# Minibinder variants against an Anaeroplasma RimJ/RimL family N-acetyltransferase

The target was a RimJ/RimL family protein N-acetyltransferase from Anaeroplasma.

Target sequence: MLETKRLIIRRLKKEDTPYVLAILNTDYANQYNITGPINEAIVWKMVEYSLSFVILLKDTNEMIGIVGVEKDYLRYNMKSVSLTYVLNQKYEGNGYMYEALKEIIYDIFTRLERKLISLRIANLNERSINLAKRLGFHYDGMIKMGTRKEDGTIYDDLLFTLTKKDFEENIEL

Starting binder sequence: SELTEEEVLENILEPVTPDSPRFRKMIRDFGEENGLSPDDVDVNSPEFQQYLATMAKNFGFDLPRLLADLQ

Predicted structure:
Amino acid sequence: MLETKRLIIRRLKKEDTPYVLAILNTDYANQYNITGPINEAIVWKMVEYSLSFVILLKDTNEMIGIVGVEKDYLRYNMKSVSLTYVLNQKYEGNGYMYEALKEIIYDIFTRLERKLISLRIANLNERSINLAKRLGFHYDGMIKMGTRKEDGTIYDDLLFTLTKKDFEENIEL
Amino acid sequence: SELTEEEVLENILEPVTPDSPRFRKMIRDFGEENGLSPDDVDVNSPEFQQYLATMAKNFGFDLPRLLADLQ
């Protein structure tokens, strides 16, 4: 369990299912996501088959977001991971995801002993791109036509990386 | 009762093979969802292969490699 000024960050639990579905099965959450809507069975599998965390407000214990730590498929034999994250749209504009990811990134580099974190962000997802830059991620390039959604929409994927060294040098973000 | 976050991370990073704990767990979960014991799950069935395709889409593993190894 991780703790920040305003947030608790903990592992996803099976009991979180209704709140996960309420966040992830929105047009907002699926705007740039290739997996589409999910069901209860998939959330239960996320508990068992993924390293997923939920973001809770300390004051209300309300779930406001979800972060996934995943395999980085772009690298071979590297101690790296990829991140995915979704904030409940109701809580935008309060710096919550920045606060949560800064703590999660520190934990990944220290306790989980990874060397590099990667992001793959749709080129039109300006909010996520700006968040990555604010966290100190370096832009590495673009996979042209990298994602096709189930509705046929195609976008390019921007690639970002952050090393432990880069994070430590930019801790005053 | 639950694995540490380090242990979960190591499981996610391991390849999914016919002998892997994650694959054995997928067989058990498919069986439970369909009223089958794990021993009665036909890993070559279209239903199970569609289940694997869904799991690979959502949780990432080399499905073509796994299917080849099951042959």

All structures and binding outcomes described here were computed, and none was measured.

## Binder helices 1 and 2

Carrying valine 8 to methionine and arginine 22 to methionine, the binder was predicted to bind about as well as the starting design, which remained the template. In helix 1, position 8 moved its packing from target Leu51 to Glu48. In helix 2, Met22 lay against target Tyr49 but lacked the arginine's hydrogen bond to that residue's backbone. Gains and losses may have cancelled.

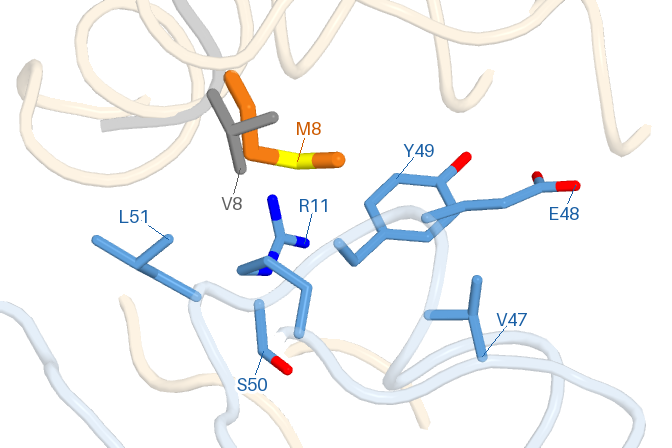
Valine 8 to methionine near target Glu48 and Leu51, with the old side chain gray, the new one orange and target residues blue. These views use one predicted model apiece and draw its polar contacts as dashes; the description keeps to bonds found in a majority of the models.

Introducing aspartate 29 to glutamate and glutamate 33 to lysine, both in helix 2, sharply lowered predicted binding, and no reliable complex emerged. In the template, Asp29 hydrogen-bonded to target Tyr49 and Glu33 formed a salt bridge with target Lys45. Placing lysine opposite lysine plausibly turned attraction into repulsion, although the longer side chain at 29 may also have contributed.

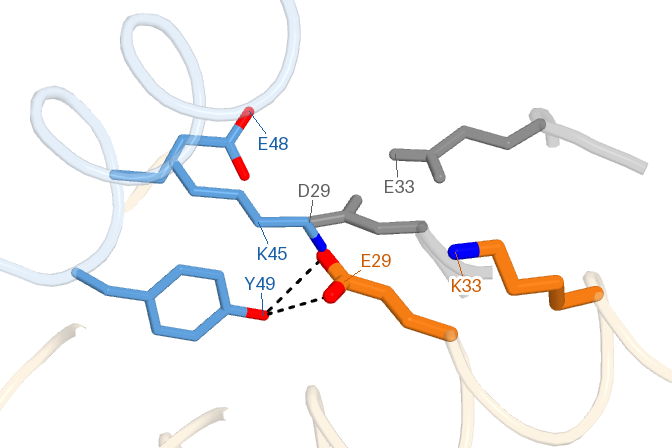
Aspartate 29 to glutamate and glutamate 33 to lysine, with target Lys45, Glu48 and Tyr49.

With leucine 13 to aspartate and arginine 22 to tyrosine, the binder appeared to bind more tightly in the model, and this variant became the template. Leu13 had rested against target Lys71, whereas Asp13 formed a salt bridge with target Arg114. Tyr22 kept the hydrogen bond to the backbone of target Tyr49 and added packing against that residue. The binder's Glu2 and Leu3 also gained contacts around target Glu48 and Tyr49. Either change could have supplied the benefit.

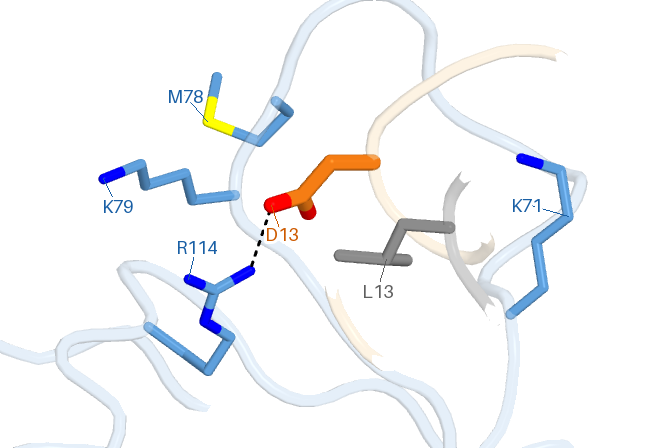
Leucine 13 to aspartate, with target Lys71 and Arg114.

Due to tyrosine 22 to phenylalanine and lysine 25 to methionine, the modelled interaction was severely undermined, leaving the binder's placement uncertain. Lys25, in helix 2, had lain across target Glu48 and Tyr49 and formed a salt bridge with the glutamate. The changes removed both its charge and the hydroxyl of Tyr22, suggesting that nonpolar bulk alone was insufficient here.

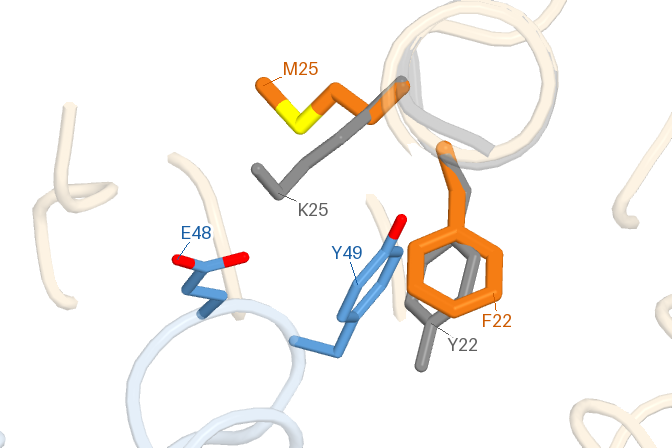
Tyrosine 22 to phenylalanine and lysine 25 to methionine, laid onto the template's pose beside target Glu48 and Tyr49.

Under aspartate 13 to tyrosine and glutamate 33 to aspartate, the predicted interface became much weaker, with no dependable binding geometry. Tyrosine could not reproduce the salt bridge from Asp13 to target Arg114. Aspartate preserved the charge at 33 but, being one carbon shorter, may have fallen short of target Lys45.

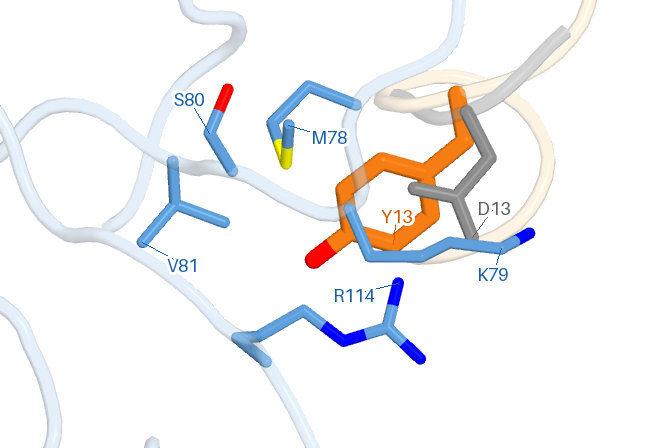
Aspartate 13 to tyrosine, with target Lys79 and Arg114.

## The N-terminal loop and the helices facing target Lys45

The model suggested that leucine 3 to tyrosine and tyrosine 51 to tryptophan left affinity far lower than before. Leu3, in the binder's N-terminal loop, had touched target Tyr49 and hydrogen-bonded through the backbone with target Arg11 and Glu48. The binder's Tyr51, in helix 3, had hydrogen-bonded to target Lys45. Either larger side chain may have crowded its site, but the variant could not be placed reliably enough to tell.

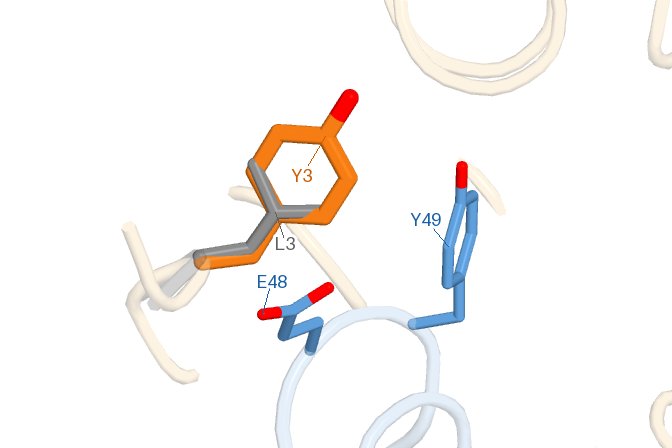
Leucine 3 to tyrosine, with target Glu48 and Tyr49.

Carrying aspartate 29 to asparagine and glutamate 33 to leucine, the binder was greatly impaired in predicted binding and found no credible docked position. Asparagine removed a negative charge close to target Glu48, which might have helped, but leucine could not form the salt bridge with target Lys45. Every variant that replaced Glu33 fared badly, though each also carried another change.

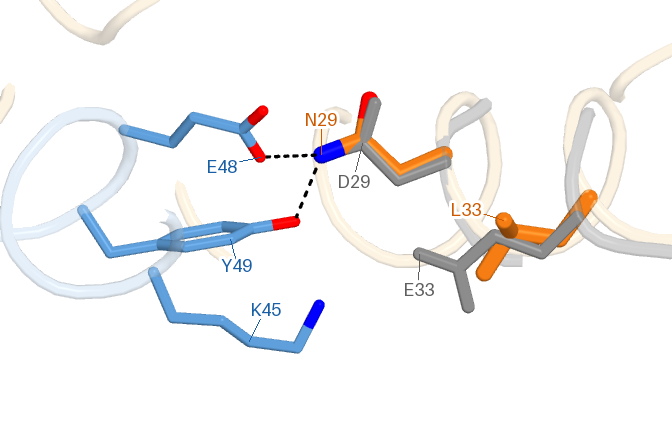
Aspartate 29 to asparagine and glutamate 33 to leucine, with target Lys45, Glu48 and Tyr49.

## Helix 1 and its neighbours

Introducing valine 8 to isoleucine and glutamate 14 to glutamine raised predicted binding, and both changes entered the template. Val8 had packed against target Ser50 and Leu51, while the slightly larger Ile8 met Tyr49 and Ser50. Loop residue 14, previously without a lasting contact, now grazed target Lys71. Salt bridges appeared from binder Glu5 to target Arg11 and from binder Asp29 to target Lys45, while some N-terminal contacts lapsed, so the gain may have reflected a small repositioning.

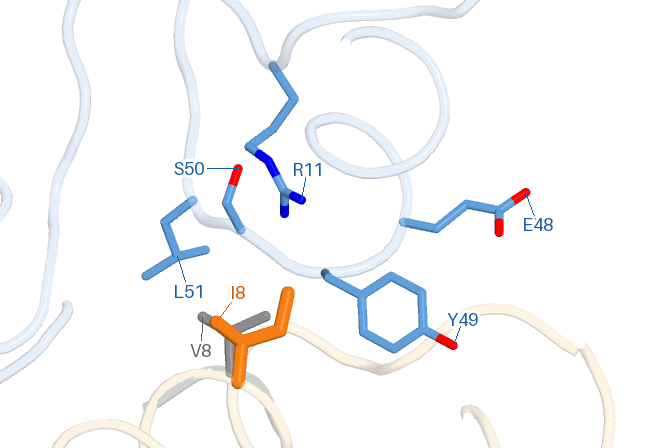
Valine 8 to isoleucine, with target Tyr49, Ser50 and Leu51.

With glutamate 5 to leucine and lysine 25 to tyrosine, the modelled binder appeared to bind far less tightly. Leu5, in helix 1, packed against target Leu51 and Leu112 but gave up the salt bridges to target Arg11 and Arg111. Tyr25 still covered target Glu48 and Tyr49, with a hydrogen bond to Glu48 replacing the salt bridge. Packing and neutral hydrogen bonding apparently made poor substitutes for these charge pairs.

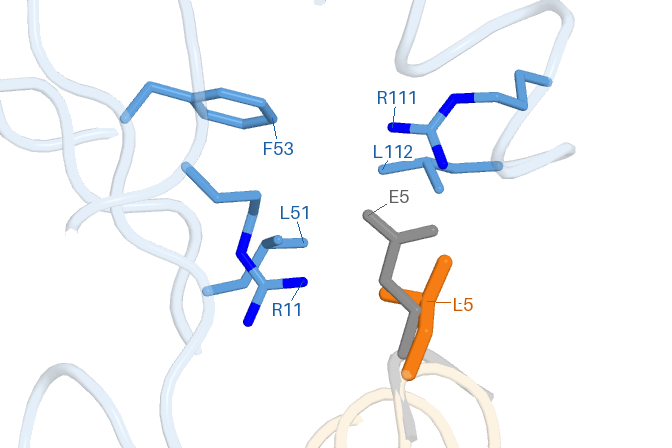
Glutamate 5 to leucine, with target Arg11, Leu51, Arg111 and Leu112.

Due to aspartate 13 to leucine and aspartate 69 to alanine, the predicted interaction was strongly undermined. Position 13 traded its salt bridge with target Arg114 for packing against target Lys79, and binder Leu9 also lost touch with Arg114. Position 69, in helix 4, made no persistent contact in either form. Disengagement from Arg114 was the more visible explanation, but an indirect effect of Ala69 could not be excluded.

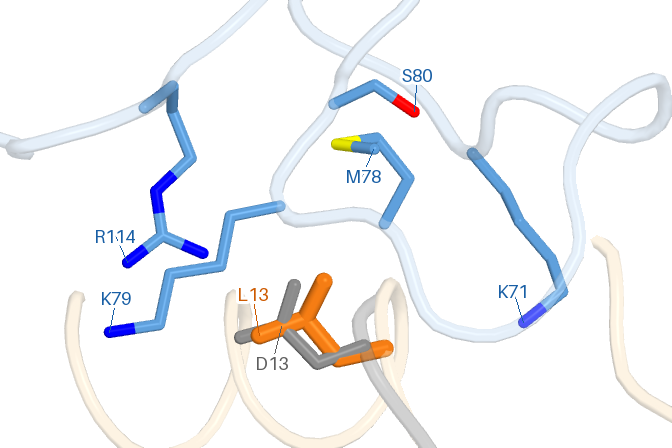
Aspartate 13 to leucine, with target Lys79 and Arg114.

Under tyrosine 22 to arginine and arginine 65 to lysine, the computed interface became much weaker, and the binder had no well-defined position. Tyr22 had both packed against target Tyr49 and hydrogen-bonded to its backbone, whereas Arg65, in helix 4, had no stable target contact. Loss of the ring may have mattered, but Arg22 had been tolerated in the starting design, so the contacts did not explain the size of the decline.

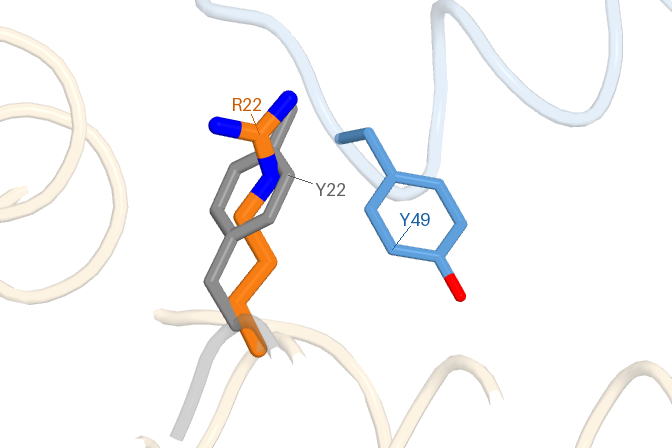
Tyrosine 22 to arginine, with target Tyr49.

The model suggested that glutamate 7 to aspartate and glutamine 14 to glycine left affinity higher than before, and the variant became the template. Position 7, in helix 1, stayed out of regular contact, and Gly14 only brushed target Lys71, as glutamine had. The contacts did not account for the gain, although glycine may have eased the turn after helix 1.

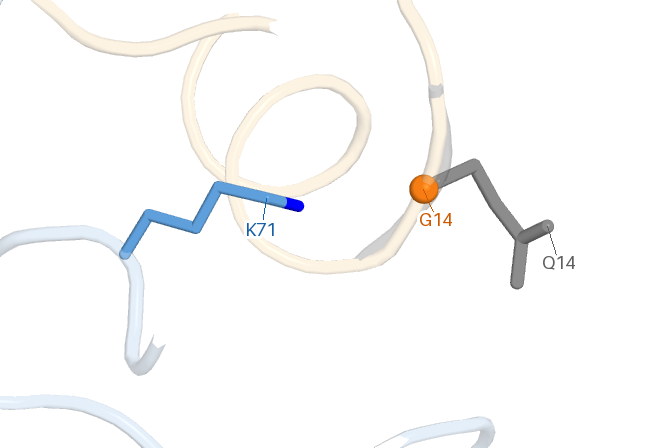
Glutamine 14 to glycine, with target Lys71.

Carrying glutamate 5 to leucine and isoleucine 8 to phenylalanine, the binder was impaired in predicted binding. Leu5 again exchanged the salt bridges with target Arg11 and Arg111 for nonpolar contact. Phe8 retained target Tyr49 and Ser50 but reached Glu48 instead of Leu51, which Ile8 touched in this template. Binder Asp29 also lost its salt bridge with target Lys45. The recurring decline with Leu5 pointed to the missing charge, without isolating it.

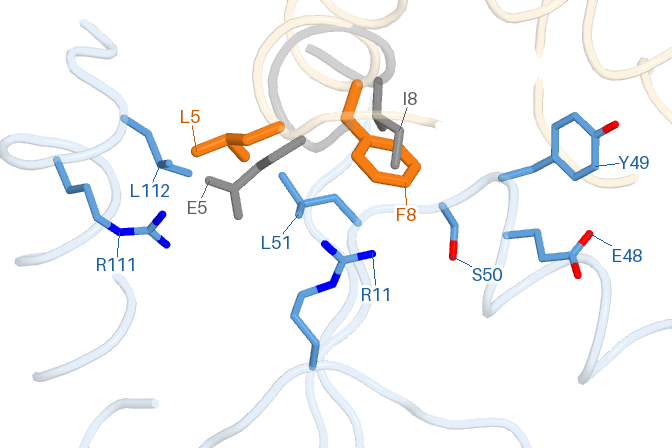
Glutamate 5 to leucine and isoleucine 8 to phenylalanine, with target Arg11, Glu48, Tyr49, Leu51 and Arg111.

## Helix 3, helix 1 and the flanking loops

Introducing asparagine 11 to alanine and asparagine 58 to tyrosine raised predicted binding, and both changes were carried forward. Position 11, in helix 1, remained in marginal contact with target Lys71. In helix 3, Asn58 had made no sustained contact in the template, whereas Tyr58 packed against target Thr35 and Ile42. The ring probably helped by covering this partly nonpolar patch, though alanine may also have stabilized helix 1. Binder Asp13 gained a backbone hydrogen bond with target Asn77.

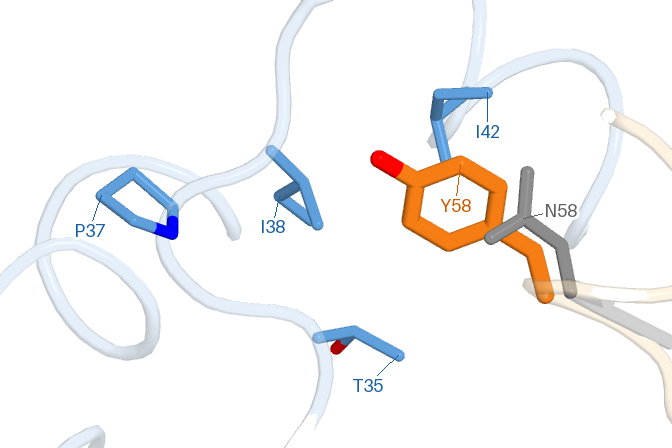
Asparagine 58 to tyrosine, with target Thr35 and Ile42.

With leucine 3 to glutamine and isoleucine 8 to valine, the binder appeared to bind less tightly in the model. The polar Gln3 lost the leucine's packing against target Tyr49, and the link from binder Asp13 to target Asn77 disappeared. Val8 touched the same target residues as Ile8, namely Tyr49, Ser50 and Leu51, so position 3 offered the more evident explanation.

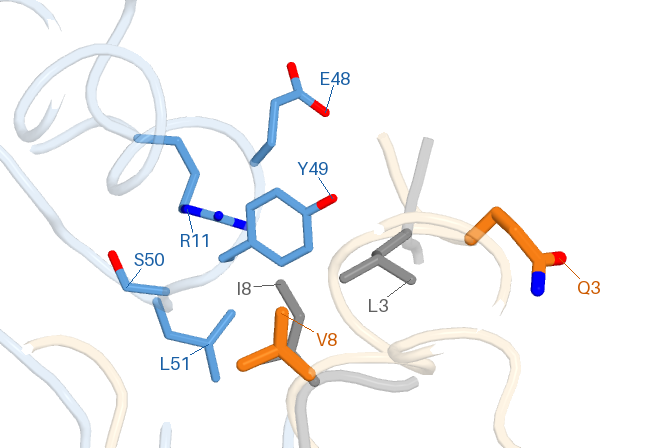
Leucine 3 to glutamine and isoleucine 8 to valine, with target Tyr49, Ser50 and Leu51.

Due to aspartate 13 to leucine and tyrosine 22 to methionine, the predicted interaction was undermined. In this template, Asp13 engaged the backbone of target Asn77 rather than Arg114, and Leu13 merely skimmed target Lys71 and the Asn77 to Lys79 stretch. Met22 still lay against target Tyr49 but lacked the hydrogen bond to its backbone. Because an earlier variant had tolerated Met22, its cost probably depended on context.

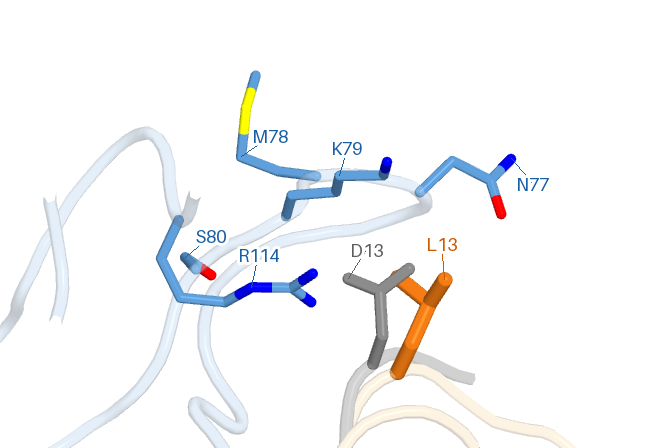
Aspartate 13 to leucine, with target Asn77, Met78, Lys79 and Arg114.

Under proline 15 to tryptophan and tyrosine 22 to glutamate, the modelled interface became weaker. Trp15, in the loop after helix 1, packed against target Tyr76 as proline had, finding no new partner despite its size. Glu22 scarcely reached target Tyr49 and lost the hydrogen bond. That loss was a likely cause, although removing proline may also have loosened the loop.

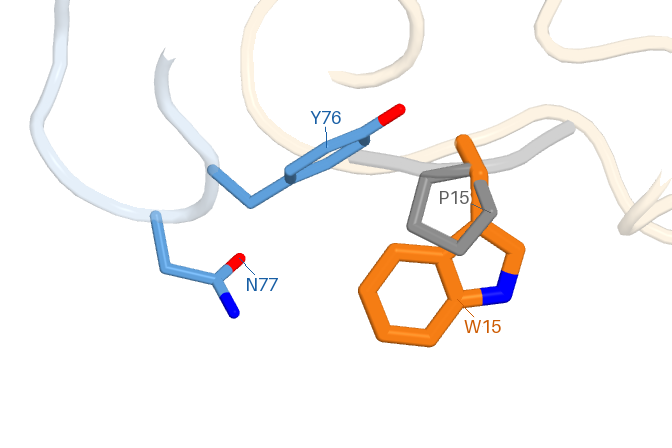
Proline 15 to tryptophan, with target Tyr76 and Asn77.

## The complete interface

The best design carried Asp7, Ile8, Ala11, Asp13, Gly14, Tyr22 and Tyr58. It was predicted to bind far better than the starting design, and its interface was modelled with confidence.

Final binder sequence: SELTEEDILEAIDGPVTPDSPYFRKMIRDFGEENGLSPDDVDVNSPEFQQYLATMAKYFGFDLPRLLADLQ

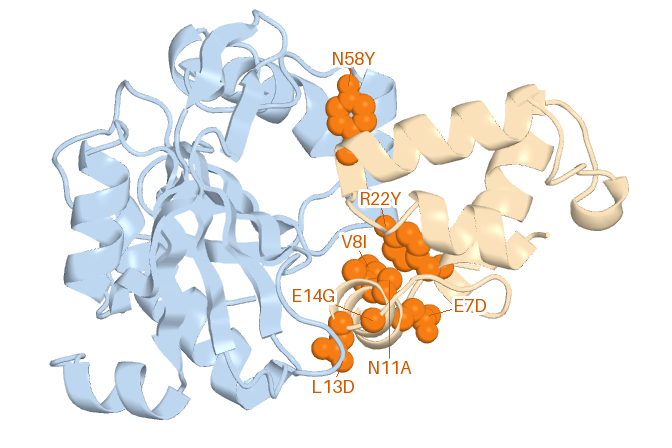
The final complex, with the target pale blue, the binder pale orange and side chains that differ from the start as orange spheres.

Because changes came in pairs, preferences at single positions remained inferences. The predictions favored enclosing target Tyr49 with the binder's nonpolar Leu3, Ile8, Met26, Met55 and Phe59, together with a tyrosine at 22 that could both pack and hydrogen-bond. On either side of this core, binder Leu9 covered target Leu51 and Leu112, and an aromatic ring at 58 suited target Thr35 and Ile42.

They also favored complementary charges on the binder: Glu5 for target Arg11 and Arg111, Lys25 for target Glu48, and Asp29 and Glu33 for target Lys45. Aspartate was preferred at 13, near the target's basic Lys79 and Arg114, even though its salt bridge did not persist. The predictions argued against neutralizing or reversing these charges, shortening Glu33, replacing Tyr22 or Leu3, and adding bulk that reached no new target surface.